The target is a DUF1850 domain-containing protein from Pseudomonadota.

Target sequence: MNAICLLIAGVVHSSLTGQAFTLLWEHSVEKTRWEERYRIVGDRLELIEARVQGLGAGMEPAANAIMDQGWWKWKPERERLSELQLRFSTYAADYRICWPERCAALGSLLDGSLVNGDIVELRPCAAGAAQGAQR

Starting minibinder sequence: MTEAEALARLERLRPKLTPAVYEQIRRLILEYYREGGSAEIREEKNFLVVRLSRRDENGEEVIPEVIYKKDKKGIYGPNPSV

In silico complex, binder last:
């Protein structure tokens, strides 16, 4: 069974069961909302769709973007990543992650152990692979 | 840092930025310094971090951070995670 593991400094802190997830965030100044939808393909993550809501100065959607219910949506270049790296900031709205079970803020999934500047890694893993996630 | 120092640092980073990210950061620097605030720009591994500071209409300090992520080609794009 596939999952997404959340790691800090190589240590798994949480495991989110599923084969797909959505990463959500808000630009801290422009207040535009961003969403990226990923799926697990083997041991890789594939970004299958991106969208942005709200138009700020300097916003340039992809040439193939379409407008759908207030969102500019597009299919990014198909790139398979071994991991995502998210930089936690106490000066920006936290990332949110939605997986089949539910949605949650990144900080809540890591029991609030994050400090400004921490790098959270997201990697495919087997469900129940979390080490130290009982924190 | 001063406005001139912030703009100079931005110009040194320009080859690593999409045009949209360059313009966004430049506008933020000019806006915040006009309001009596400041900006700090630093590279942290695969991230470009712009920390801005000013006081709002109530005198409260507002310190937002804007974070850009470097892609495989070494370019910071408008999408901070990919």
């Amino acid at each position: 069974m596939n999952a997404i593991c959340l790691l800090i400094a190589g240590v798994v802190h949480s495991s989110l069961t599923g084969q797909a997830f959505t990463l959500l965030w808000e630009h801290s100044v422009e207040k535009t909302r961003w969403e990226e939808r990923y799926r697990i393909v083997g041991d890789r993550l594939e970004l299958i769709e991106a969208r942005v809501q709200g138009l700020g100065a300097g916003m340039e959607p992809a040439a193939n973007a379409i407008m759908d219910q207030g969102w500019w949506k597009w299919k990014p270049e198909r790139e398979r990543l071994s991991e995502l790296q998210l930089r936690f900031s106490t000066y920006a709205a936290d990332y949110r992650i939605c997986w089949p079970e539910r949605c949650a803020a990144l900080g809540s999934l890591l029991d609030g152990s994050l400090v400004n500047g921490d790098i959270v890694e997201l990697r495919p893993c087997a469900a129940g692979a979390a080490q130290g996630a009982q924190r | 840092m001063t406005e001139a120092e912030a703009l100079a640092r931005l110009e040194r980073l320009r080859p690593k930025l999409t045009p949209a990210v360059y313009e966004q950061i430049r506008r933020l620097i000019l806006e915040y310094y006009r309001e009596g605030g400041s900006a700090e720009i630093r590279e942290e591994k695969n991230f470009l971090v712009v920390r801005l500071s000013r006081r709002d209409e109530n005198g409260e300090e507002v310190i937002p951070e804007v974070i850009y992520k470097k892609d495989k080609k070494g370019i910071y794009g408008p999408n901070p995670s990919v």

All structures and outcomes described here are computed predictions, evaluated at the interface, and none is measured.

Round 1 puts serine in place of Arg27, a residue of the binder's second helix that forms a salt bridge with target Glu30 and rests against Ala57. The variant is predicted to bind worse, and the starting design remains the incumbent. No reliable pose emerges, but serine is uncharged and probably too short to replace either contact.

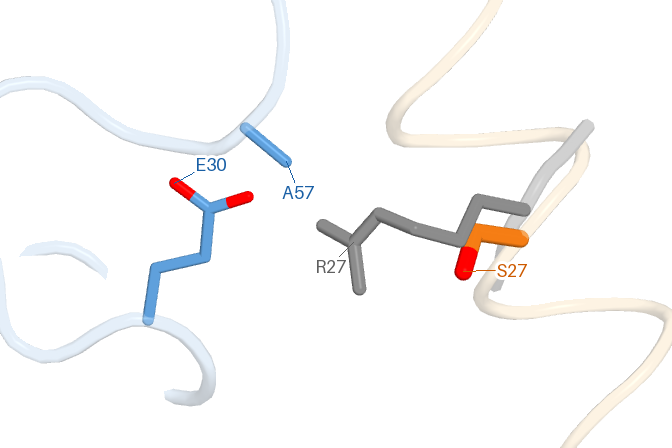
Serine in place of Arg27 near target Glu30 and Ala57, with the old side chain gray, the new one orange and target residues blue. Throughout, dashed lines are the polar contacts of just the one model drawn; the description keeps to bonds found in a majority of the models.

Round 2 combines aspartate in place of Glu44 with phenylalanine in place of Arg51. The original residues, on the binder's first and second strands, respectively form a salt bridge with target Arg87 and lie against target Tyr91. The predicted loss is large, and both swaps are dropped. The model cannot place this variant with confidence. A shortened acid or a lost positive charge could be responsible, but their effects cannot be separated.

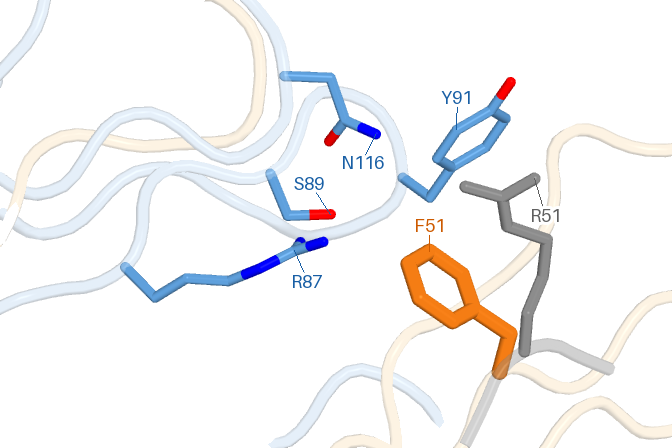
Phenylalanine in place of Arg51, overlaid on the earlier pose, with target Arg87, Ser89, Tyr91 and Asn116.

Round 3 tests alanine in place of Pro64, which touches target Val29 from the third strand. This design is predicted to bind better and becomes the incumbent. Alanine only grazes target Ser28, Val29 and Tyr91, while binder Arg51 gains a hydrogen bond to Tyr91. Removing proline's backbone constraint may help the strand settle against the target.

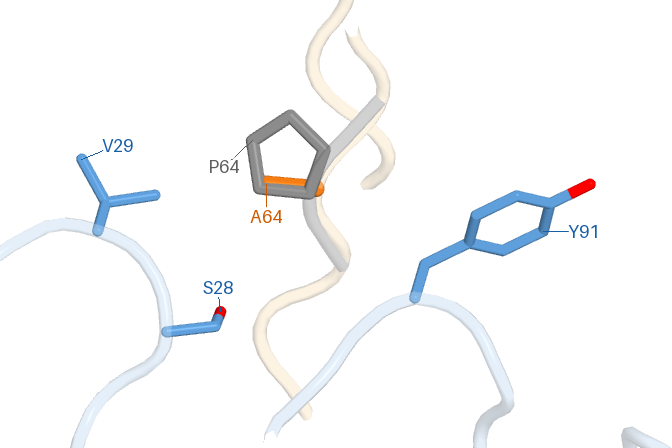
Alanine in place of Pro64, with target Ser28, Val29 and Tyr91.

Round 4 introduces histidine in place of Gln24, a second-helix residue that hydrogen-bonds to target His27, Glu30 and the Ala57 backbone. The result is a predicted gain, and the swap is kept. Histidine retains the latter two bonds and packs against target Glu30, Ala57 and Gly58, suggesting that its ring fits these loops well. Elsewhere, binder Val66 gains contact with target Val29, and binder Arg51 loses its new hydrogen bond.

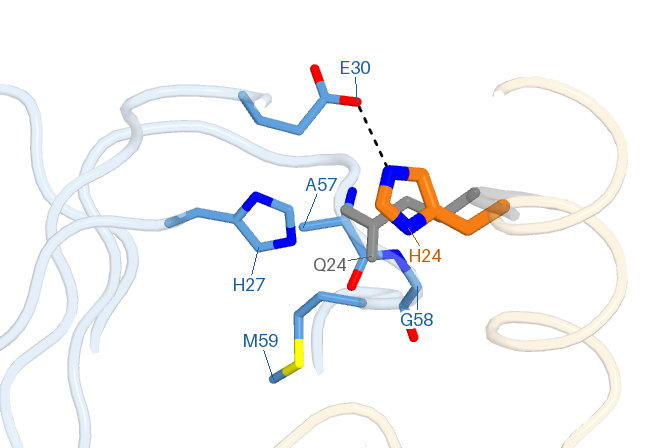
Histidine in place of Gln24, with target His27, Glu30, Ala57 and Gly58.

Round 5 tries arginine in place of Lys72, a loop residue salt-bridged to target Glu79. Predicted binding is about the same, so the incumbent stands. Arginine keeps the bridge, apparently an even exchange of positive side chains, although binder Val21 also gains contact with target Gly58.

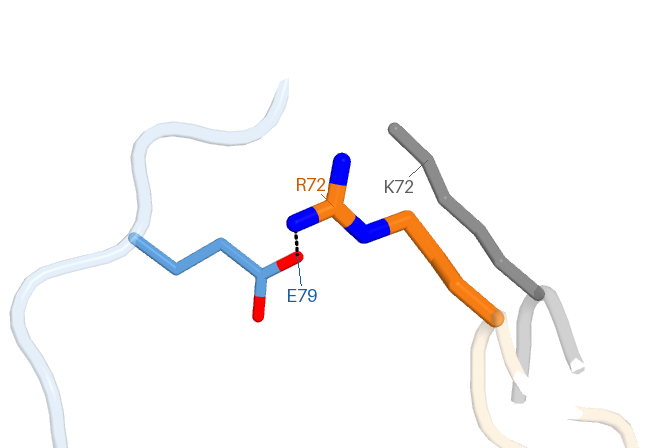
Arginine in place of Lys72, with target Glu79.

Round 6 again puts arginine in place of Lys72, the partner of target Glu79, and adds arginine in place of Gly77, a fourth-strand residue with no stable target contact. The pair is predicted to bind more tightly and is carried forward. Arg72 only brushes Glu79, and Arg77 finds no lasting partner. Binder His24 shifts from target Gly58 toward Gly56. Given round 5, Arg77 probably contributes, alone or with Arg72, but the contacts do not show how.

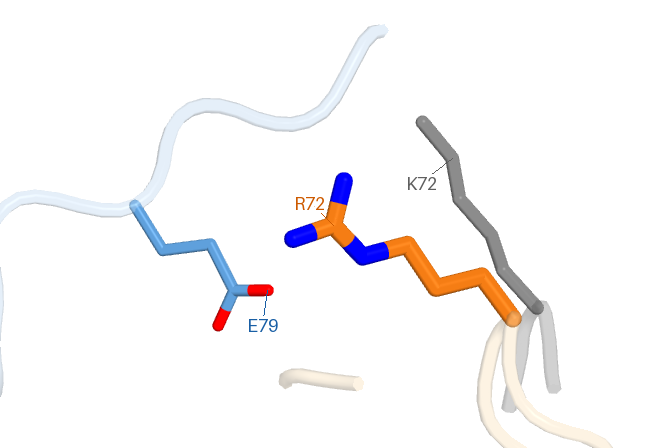
Arginine in place of Lys72 in the double swap, with target Glu79.

Round 7 tests aspartate in place of His24, which touches target His27 and Ala57 and hydrogen-bonds to Glu30 and the Gly56 backbone. There is little predicted change, and histidine stays. Aspartate bonds to target His27 and packs against Ala57 and Gly58, which may offset its proximity to the similarly charged Glu30.

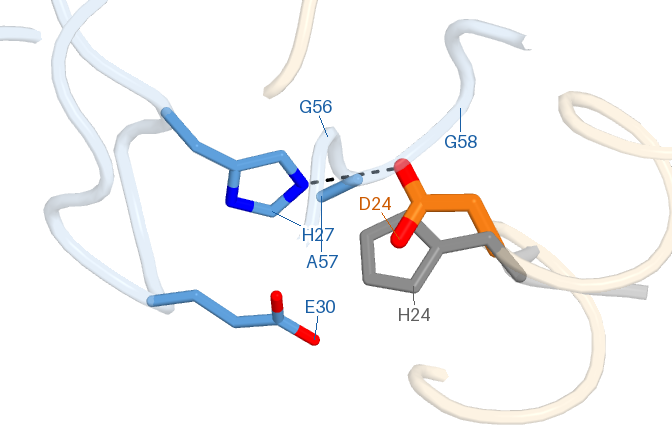
Aspartate in place of His24, with target His27, Glu30, Gly56, Ala57 and Gly58.

Round 8 pairs tyrosine in place of Arg51 with leucine in place of Ser81. The arginine hydrogen-bonds to target Tyr91, while the serine, in the binder's tail, bonds to target Glu36 and touches Tyr38. By the model, the variant is less likely to bind, and it is set aside. Tyrosine still meets Tyr91, and leucine lies against target Trp25 and Glu36, but both hydrogen bonds disappear. Either loss could matter.

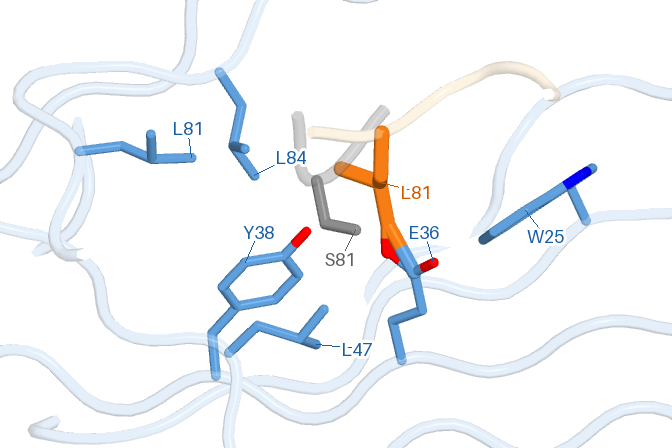
Leucine in place of Ser81, with target Trp25, Glu36 and Tyr38.

Round 9 brings methionine in place of Ala20 and tyrosine in place of Asn46. The alanine, in the second helix, contacts target Gly58 and Glu60, while the loop asparagine scarcely reaches target Gln85. A predicted loss follows, and neither swap is kept. Tyrosine adds packing against target Gln85 and Ile119, but binder position 20 loses its backbone hydrogen bond to Glu60, and binder His24 parts from target His27 and Gly56. The added bulk may displace the helix.

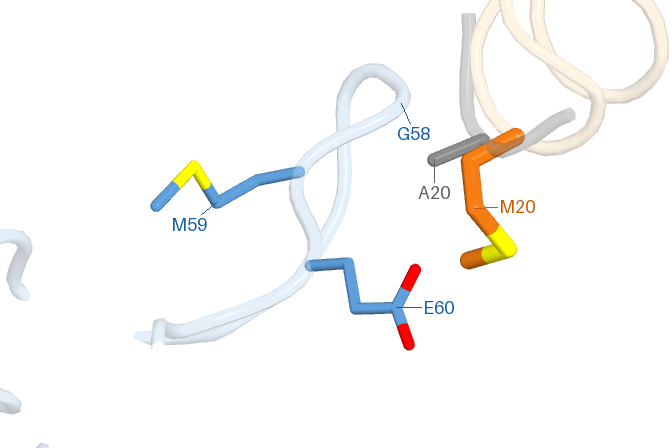
Methionine in place of Ala20, with target Gly58, Met59 and Glu60.

Round 10 puts asparagine in place of Lys69, which leans on target Gln85 from the third strand. The design is more likely to bind, by the model, and takes over as incumbent. Asparagine hardly touches Gln85, while the backbone of binder Ser81 gains a hydrogen bond to target Arg78 and a few other contacts lapse. The benefit may be indirect, as the local contacts do not explain it.

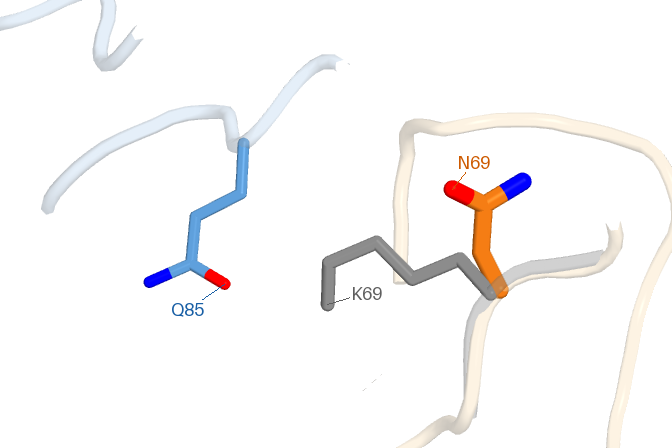
Asparagine in place of Lys69, with target Gln85.

Round 11 combines isoleucine in place of Val21, on the second helix against target Gly58, with threonine in place of Ile63, on the third strand against target Tyr91. The variant is predicted to bind about equally well and is not adopted. Both new residues keep the same partners, suggesting room for modest variation.

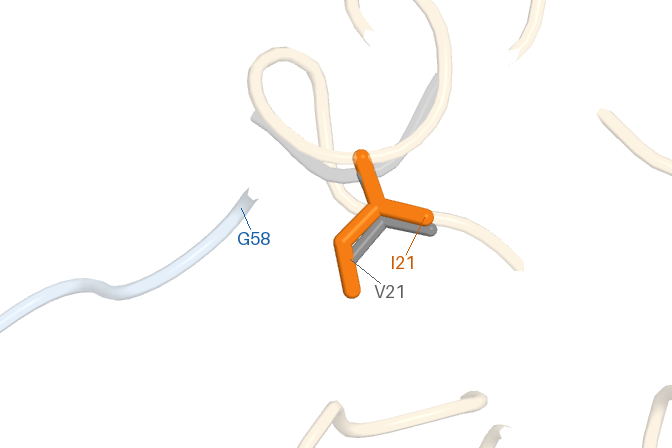
Isoleucine in place of Val21, with target Gly58.

Round 12 tries methionine in place of Phe47, whose ring projects from the second strand onto target Gln85, Arg87 and Ile119. The variant is predicted to bind more weakly, so phenylalanine remains. Methionine reaches the same residues, but neighbouring binder Asn46 loses its hydrogen bond to Gln85. A flat, rigid ring probably suits this strand surface better than a flexible chain.

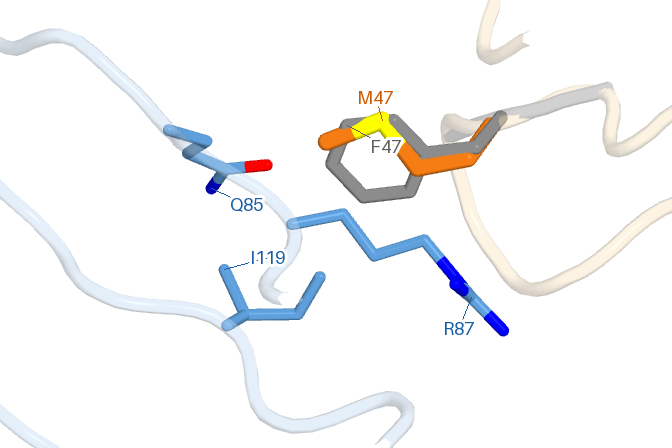
Methionine in place of Phe47, with target Gln85, Arg87 and Ile119.

Round 13 tests histidine in place of Arg72, which forms a salt bridge with target Glu79 in the incumbent. Predicted binding holds roughly level, and arginine stays. Histidine makes no persistent target contact, so the bridge appears to contribute little.

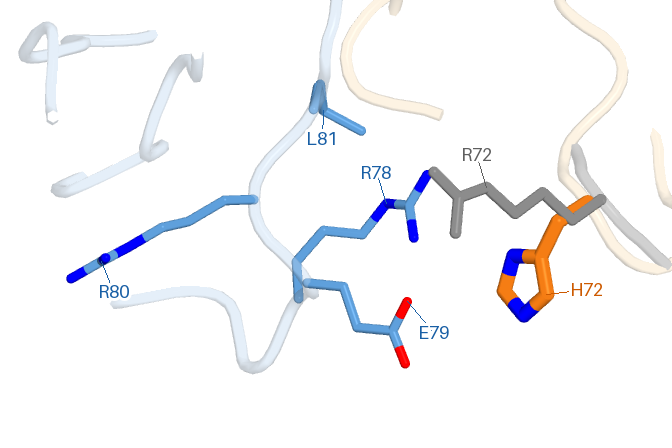
Histidine in place of Arg72, with target Arg78, Glu79, Arg80 and Leu81.

Round 14 introduces lysine in place of Pro80, a tail residue nestled against target Leu23, Trp25 and Leu86. Neither a clear gain nor a clear loss is predicted, and proline is retained. Lysine preserves that packing and adds hydrogen bonds to target Tyr95 and, through its backbone, Glu36. Binder Asn79 loses its hold on Trp25 and Glu36, so the changes may cancel.

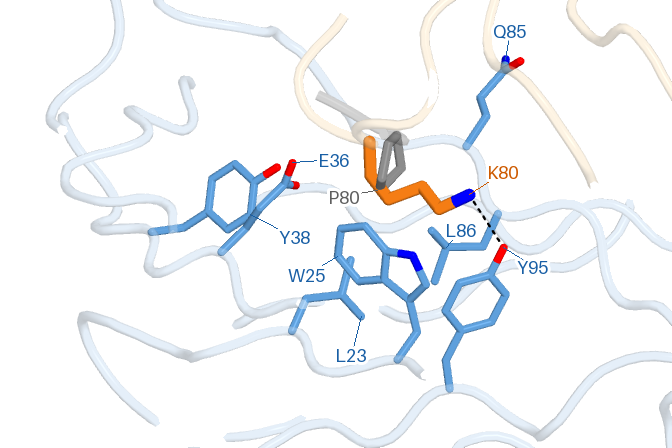
Lysine in place of Pro80, with target Leu23, Trp25, Glu36, Leu86 and Tyr95.

Round 15 puts isoleucine in place of Ser81, now hydrogen-bonded to target Glu36 and Arg78. This design is predicted to bind worse and is discarded. Isoleucine finds no stable contact, although binder Val82 reaches target Leu84. Consistent with round 8, the site seems to prefer a small hydroxyl-bearing residue to a bulky hydrophobic one.

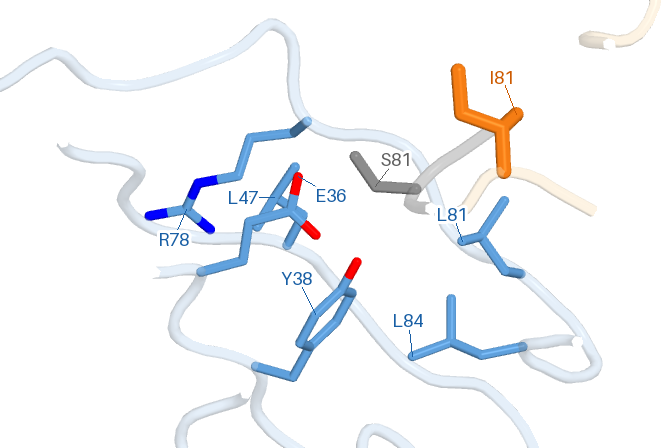
Isoleucine in place of Ser81, with target Glu36, Tyr38, Arg78 and Leu84.

Round 16 tests only threonine in place of Ile63, which lies against target Tyr91. The prediction is essentially unchanged, as is the incumbent. Threonine maintains the contact, probably because it shares isoleucine's branched shape. Binder Arg51 loses its hydrogen bond to Tyr91 at no evident cost.

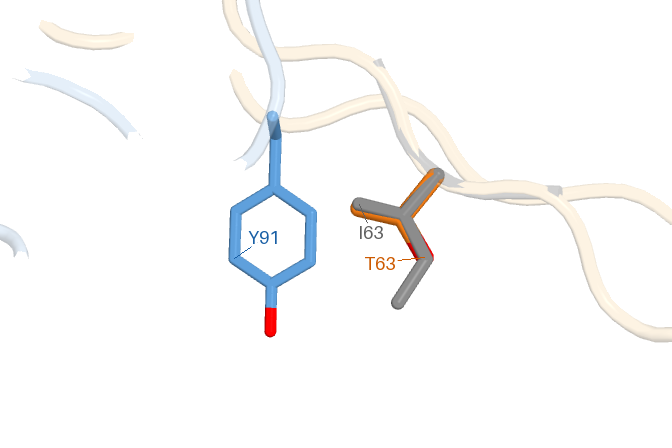
Threonine in place of Ile63, with target Tyr91.

Round 17 makes two second-strand swaps: leucine in place of Phe47, which covers target Gln85, Arg87 and Ile119, and methionine in place of Leu52, which only skims target Val29. The variant is far less likely to bind, by the model, and is rejected. It has no dependable pose. Loss of the ring is a plausible cause given round 12, but the swap at position 52 may also contribute.

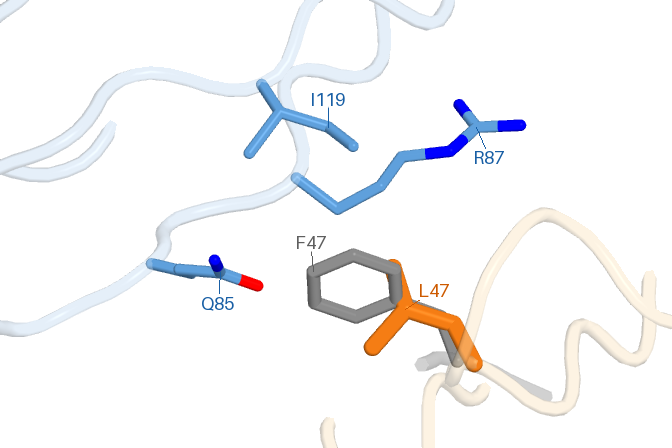
Leucine in place of Phe47, overlaid on the earlier pose, with target Gln85, Arg87 and Ile119.

Round 18 tries phenylalanine in place of Glu65. This third-strand glutamate forms a salt bridge with target Arg87 and a hydrogen bond with Ser89, while its backbone bonds to target Ser28 and Tyr91. The variant is predicted to bind far more weakly, and the incumbent stands. Its placement is too uncertain to assign contacts, but phenylalanine offers neither the charge nor the hydrogen bonding of a carboxylate, and its bulk may disrupt the backbone pairing.

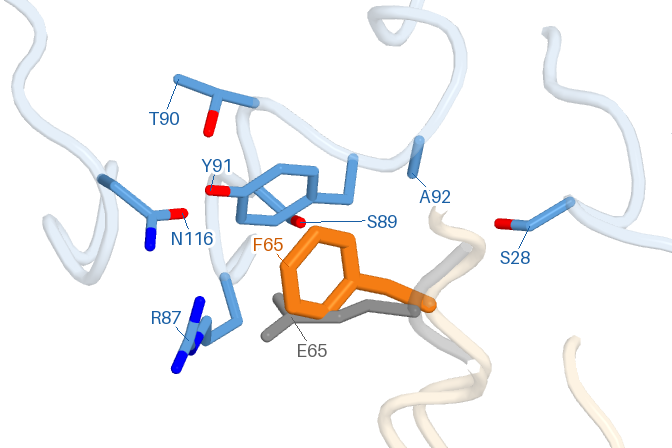
Phenylalanine in place of Glu65, overlaid on the earlier pose, with target Ser28, Arg87, Ser89 and Tyr91.

The best design is the incumbent from round 10, which is predicted to bind far better than the start and has a confidently modelled interface. It carries histidine in place of Gln24, alanine in place of Pro64, asparagine in place of Lys69, and arginine in place of both Lys72 and Gly77.

Final sequence: MTEAEALARLERLRPKLTPAVYEHIRRLILEYYREGGSAEIREEKNFLVVRLSRRDENGEEVIAEVIYNKDRKGIYRPNPSV

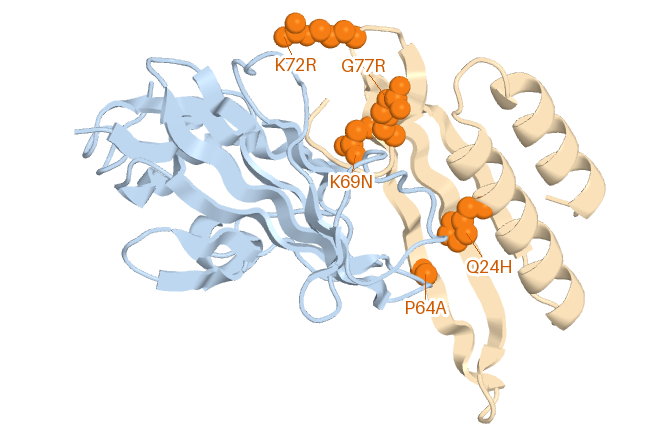
The final complex, with the target pale blue, the binder pale orange and side chains that differ from the start as orange spheres.

The predictions favor a binder that engages target Arg87 and its surroundings with glutamate at position 65 and an aromatic ring at 47, and that has alanine rather than proline at 64. Facing target Glu30, they favor arginine at binder position 27 and a hydrogen-bonding residue at 24, where histidine improves on glutamine and aspartate does about as well as histidine. In the tail, they favor serine at 81 for bonding to target Glu36, while proline or lysine at 80 can cover target Leu23, Trp25 and Leu86. Binder Asn69 and probably Arg77 help for unclear reasons, and positions 21, 63 and 72 tolerate the swaps tried.

The predictions argue against trading charged or hydrogen-bonding residues for large hydrophobic ones at binder positions 65 and 81, shortening Arg27 to serine, or removing the ring of Phe47. Binder Ala20, Glu44, Asn46, Arg51 and Leu52 are also reasonable to keep, although the evidence for them comes only from paired swaps.